# Side-chain changes in a minibinder against CGI121

The target was CGI121 from Agaricomycetes fungi, a subunit of the tRNA-modifying EKC/KEOPS complex. Its binding site was a mostly helical surface centered on the C-terminal helix.

Target sequence: METFTFPQFSRERSTVHAALFTNVSNAGALRKRIIDAAGMEGEAGERERDAVNFAFIDARLITSRLHLQTAIYHAILAESQNSLRTRTVHSEVLWMLNPTNNITEALRRYGVSDKTASVIVVSMDGATSDKMAAAVTGALSPFGALDTVTDWAAVKKYHKLNGEAGIEKGGRTAVDRVVVSIVAMKNVMS

Starting binder, 63 residues: MTESQKRDARVVQRFYEKFGGSNPDSYFSKGIRGDGEGDEAYEEFLEARRAVLRLVFQTDADF

In silico complex, binder last:
């Protein structure tokens, strides 16, 4: 499990945890639970929203710890400035990761689908790994597993990097540097 | 925030004020192709990018 610290933000947002799960077997059920919780009424609805109160990210599209950390930073910054483009700080992480301004596209690409086998779970409020593991059925893995989990072809496709000589020469390091730059500057240039 | 972080935050804010709302694709394309040397706007973009990454990573490291 990774920990990111942001001492410049409020106490509630100054410590963020991220957990990588591989061999995920409940992606479809998780996706349905997230959707259902958003519309569910009453105390049962509040319990369900609390149970899935995380960002759930398709790990195949994350190139490094810094890539994820940069998106989290900008999502929290947007929340602190009352300038979210999406409904929640969690969906804002997904929006920050996607290289376009299309919210539906960001959620479709970077969110959990029925076929997702590797998920990063991000807790913005100090949740333990036990609470994250209650939501996701899979193997908790170190972030080093991204070396094999990341779908570099999909990342290059979404960021329009195919056929670029600088990318072909620089390999995965060049891809990571470009996608981190895109995320870093998206909120500044939007 | 440290004094270094305050400086970086001011760099980011000034860039946003000058170039906010601009189409970012030309800056990323210049970076990929290596065409940005000597272009003042591109150099300001790179400085802002470094400032953001220093704030994110909580470091004075060069990016």

The target's C-terminal helix offered nonpolar side chains, including V178, A184, M185, V188 and M189. It was flanked by a loop carrying K160 and E164 and by a helix carrying Q69 and Y73. All structures and outcomes here were computed predictions, with nothing measured in an assay. Each step made two changes to the current lead, the best design up to that point.

Step 1. G21A and S22W enlarged two binder loop residues. G21 had shared a backbone hydrogen bond with target M189, which S22 only grazed. The variant scored below the starting design and could not be placed reliably on the target. The loop may have needed a backbone shape that glycine adopts easily, though the tryptophan could also have interfered.

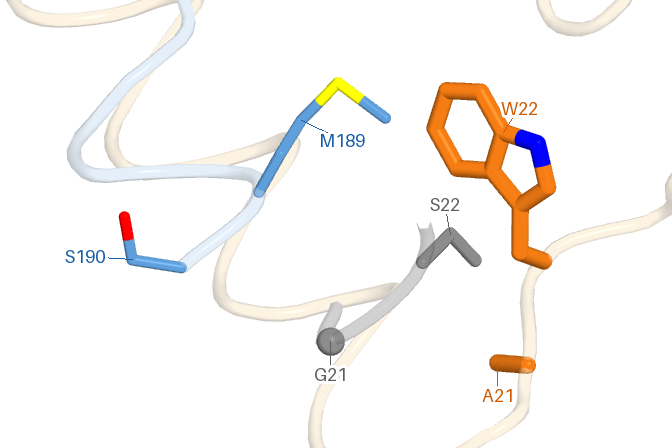
G21A and S22W overlaid on the earlier pose near target M189 and S190, with old side chains gray, new ones orange and target residues blue. Only one of the repeated predictions is pictured each time, with dashes for its possible hydrogen bonds; only those that persist from model to model count as bonds in the text.

Step 2. S22L and Y27R replaced the same serine and a tyrosine that had rested against target M189. The pair underperformed in silico. No dependable bound structure emerged, but trading an aromatic ring for a charged group plausibly removed useful cover from the methionine.

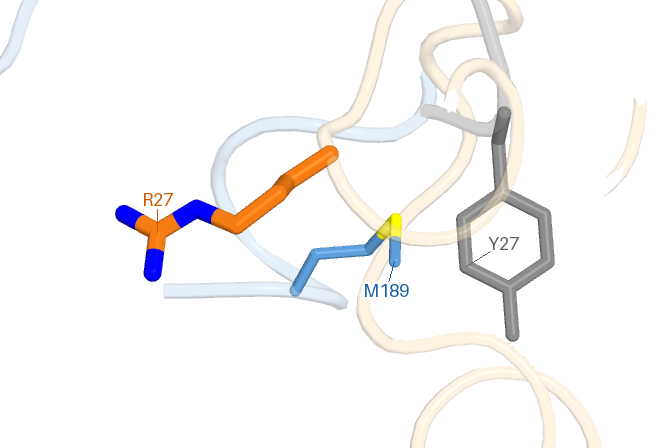
Y27R overlaid on the earlier pose beside target M189.

Step 3. P24G and I32V trimmed the binder's second helix, where P24 had touched target M189 and I32 had met target L161, E164 and V178. This design ranked lower than the start, and its placement was uncertain. Glycine may have loosened a helix end that proline held rigid, while valine offered less reach.

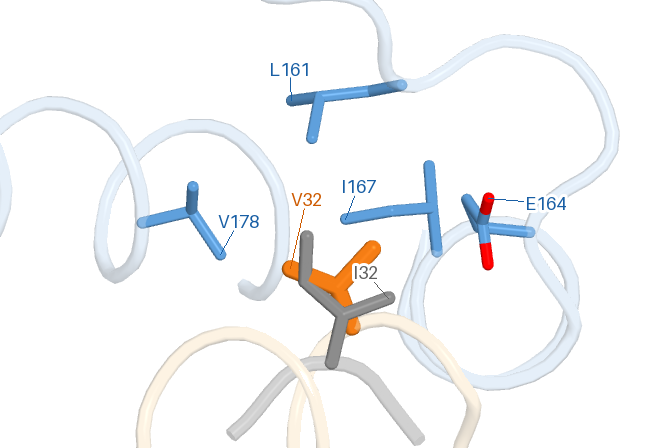
I32V with target L161, E164, I167 and V178.

Step 4. V52F and L53M altered the binder's third helix, where both old residues had contacted target A184 and L53 also reached V180. The calculation disfavored the variant and gave no trustworthy contacts. Helices can approach closely over an alanine, so there may have been little room for phenylalanine.

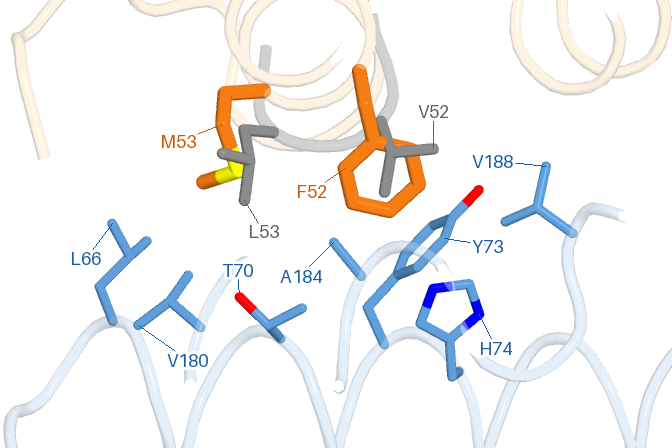
V52F and L53M with target residues including Y73, V180 and A184.

Step 5. G21Y replaced the glycine bonded to target M189, and L55I replaced a leucine that had brushed target Q8 and Y73. The result scored below the start, without a well-defined binding position. As in step 1, a need for glycine was a possible explanation, though neither step isolated it.

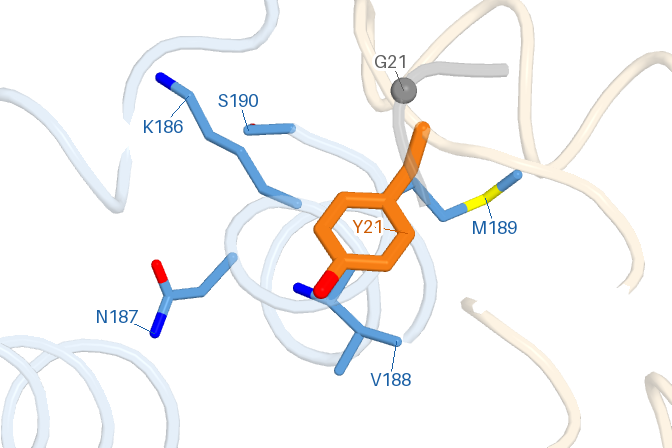
G21Y overlaid on the earlier pose near target residues K186 to S190.

Step 6. Y16R and S29R put arginines into the binder's first and second helices. Y16 had leaned on target V188, while S29 had no lasting partner. The variant scored far above the start and became the current lead. R16 kept the V188 contact and added a hydrogen bond to its backbone. R29 bonded to the backbone of target K160 and formed a salt bridge with E164, while binder I32 exchanged target L161 for I167. Arginine's long reach and multiple hydrogen-bond donors probably suited both sites, but the two contributions could not be separated.

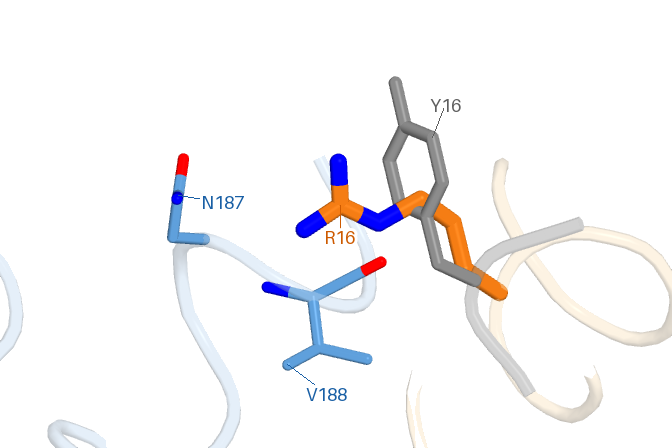
Y16R with target N187 and V188.

Step 7. V56S and F63W changed the binder's C-terminal region. V56 had sat against target Q69, T70 and Y73, while F63 had no stable contact in the current lead. The pair ranked lower. S56 retained a backbone hydrogen bond to Q69 but packed only against Y73, and W63 reached target L66. The lost valine packing likely outweighed anything the tail gained.

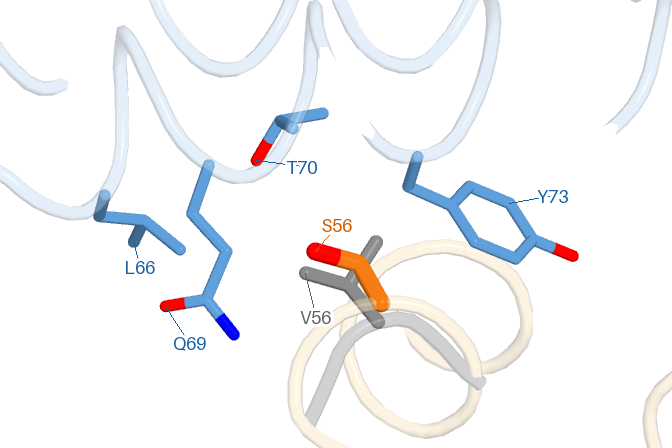
V56S with target L66, Q69, T70 and Y73.

Step 8. R29K replaced the arginine linking target K160 and E164, and L55N replaced a leucine that now touched target Y73 and bonded through its backbone to Q8. The calculation strongly disfavored this design. K29 kept the salt bridge but lost the K160 bond, while N55 kept both contacts. Binder R16 also lost its bond to target V188, and binder I32 left target V178. Positive charge alone may have been insufficient at position 29, although a polar asparagine against Y73 could have contributed.

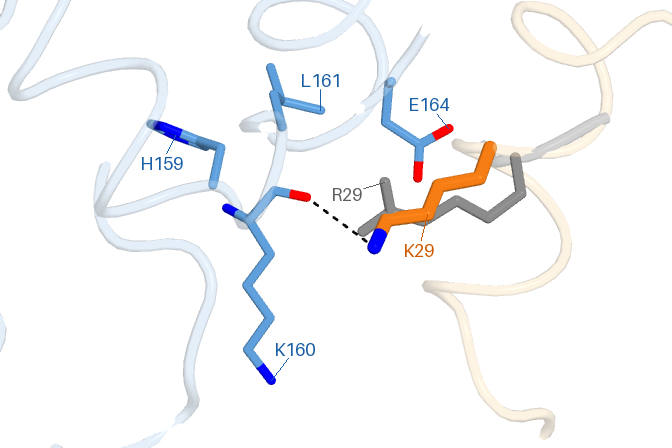
R29K with target H159, K160, L161 and E164.

Step 9. G31F, in the binder's second helix, and A61S, in its tail, changed two residues without persistent target contacts. The variant outperformed the current lead in silico, and both changes were carried forward. F31 lay against target R177, V178 and S181, whereas S61 remained unengaged. The added packing was the likelier cause, perhaps helped by removing a glycine from a helix, but G31F was never tested alone.

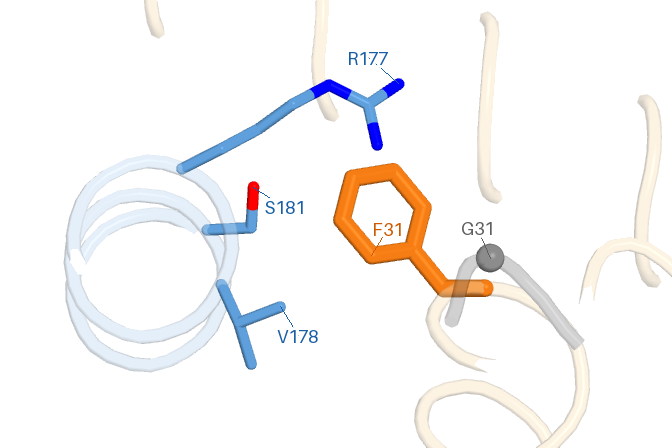
G31F with target R177, V178 and S181.

Step 10. V12K replaced a valine touching target V188, and R29W replaced the arginine bonded to target K160 and E164. The design ranked far lower, with no reliable model of the complex. A charge in a nonpolar contact and the removal of a salt-bridging group were both plausible causes.

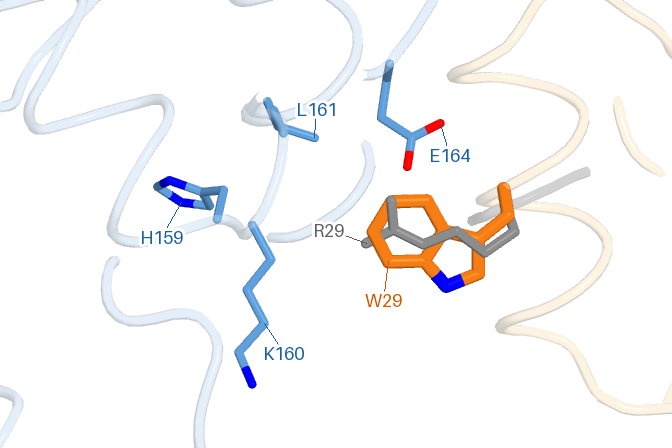
R29W with target H159, K160, L161 and E164.

Step 11. F28I and I32L exchanged nonpolar residues in the binder's second helix. F28 had covered target S181, I182 and M185, and I32 had met target E164, I167 and V178. The variant scored about level with the current lead and was not adopted. I28 lost only M185, while L32 kept its partners and added target G166. This patch appeared to tolerate some variation in hydrophobic shape.

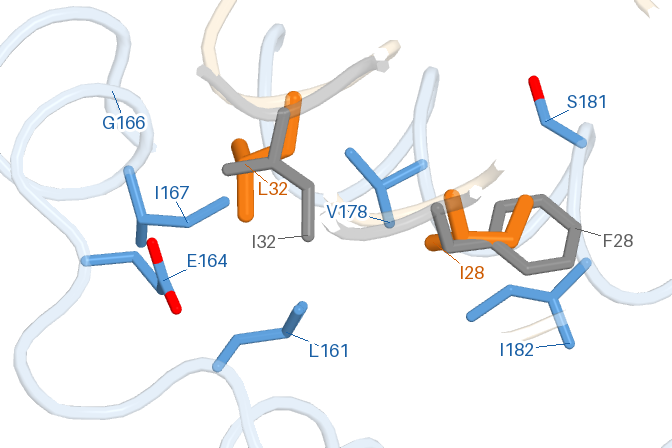
F28I and I32L with target residues including E164, I167, V178 and I182.

Step 12. F15W enlarged a ring lying against target M185, V188 and M189, while R29Q replaced the arginine engaging target K160 and E164. The pair underperformed by a wide margin in silico. W15 kept the same partners, but Q29 made no steady contact. Losing the arginine's interactions was the simplest explanation, though a cost from tryptophan's bulk remained possible.

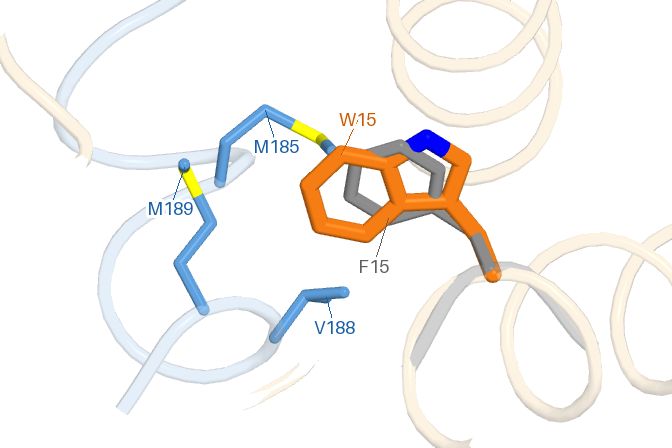
F15W with target M185, V188 and M189.

Step 13. G20K changed a binder loop glycine that had skimmed target V188 and M189, and F31M replaced the ring on target R177, V178 and S181. The ranking was essentially unchanged, so the current lead stayed. K20 reached target S190, and M31 retained only S181. Binder I32 gained target G166, while binder F28 lost target M185. Position 31 may not have required a ring, or the gains may have offset the losses.

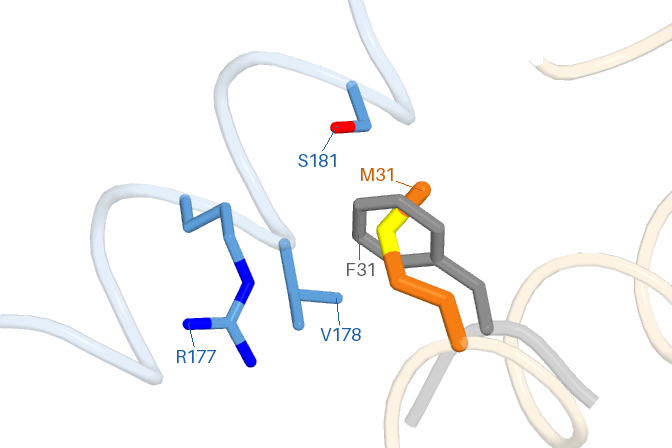
F31M with target R177, V178 and S181.

Step 14. V12F and L55F introduced two rings. V12 had touched target V188, and L55 had contacted target Y73 with a backbone hydrogen bond to Q8. The variant scored far below the current lead. F12 reached target Y73, H74 and L77 as well as V188, while F55 stayed on Y73 but lost the Q8 bond. Two large rings around Y73 may have crowded the interface despite the added contacts.

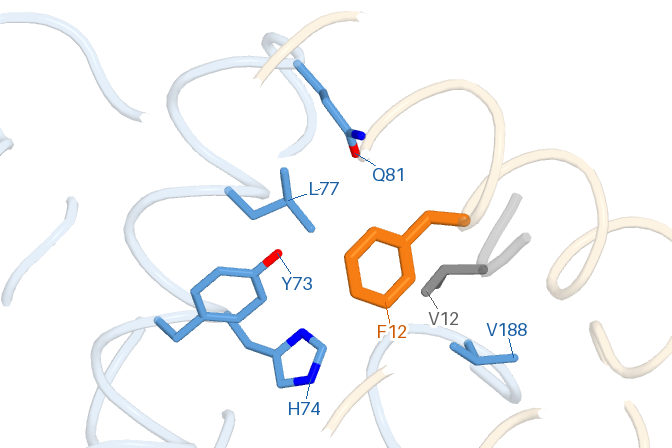
V12F with target Y73, H74, L77 and V188, the old binder overlaid on the new pose.

Step 15. R49F and V52T changed the binder's third helix. R49 had hydrogen-bonded to target S181 and touched M185, close to the like-charged R177, and V52 had rested on target A184. The calculation heavily disfavored the pair. F49 contacted target V180, S181, A184 and M185 without the hydrogen bond, and T52 stayed on A184. Binder L53 lost target V180 and A184, and binder R16 lost the bond it made to the target N187 backbone in the current lead. The ring may have displaced L53, while threonine brought a hydroxyl into a nonpolar contact.

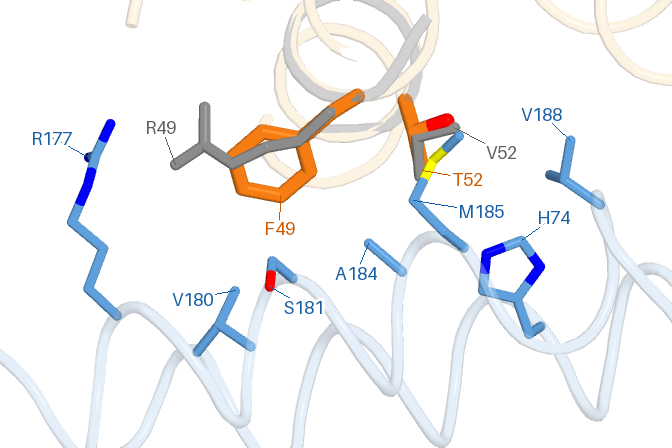
R49F and V52T with target residues including R177, V180, S181, A184 and M185.

The best design came from step 9 and carried Y16R, S29R, G31F and A61S. It ranked far higher than the start, and its interface was predicted with confidence.

Final sequence: MTESQKRDARVVQRFREKFGGSNPDSYFRKFIRGDGEGDEAYEEFLEARRAVLRLVFQTDSDF

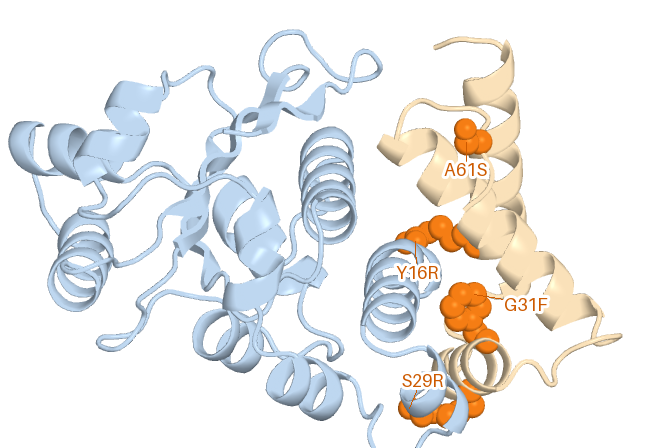
The final complex, with the target pale blue, the binder pale orange and side chains that differ from the start as orange spheres.

Overall, the predictions favored nonpolar cover along the target's C-terminal helix. Binder V12, F15, P24, Y27 and F45 surrounded target M185, V188 and M189, while binder V52 and L53 covered target A184. Binder L55 and V56 extended this packing to target Y73. Binder positions 28, 31 and 32 accepted more than one medium or large hydrophobic side chain.

Around that core, the predictions favored arginine at binder position 29, reaching the target K160 backbone and E164, and at position 16, reaching the target backbone near V188. The best design also had a salt bridge from binder R33 to target E164, and hydrogen bonds from binder R49 to target S181 and binder G21 to target M189.

The disfavored designs suggested avoiding replacement of binder G21, R29 or R49, rings at positions 12, 52 and 55, and polar side chains in the nonpolar contacts. Because changes always came in pairs, each of these preferences remained an inference, with the most consistent support for arginine at position 29.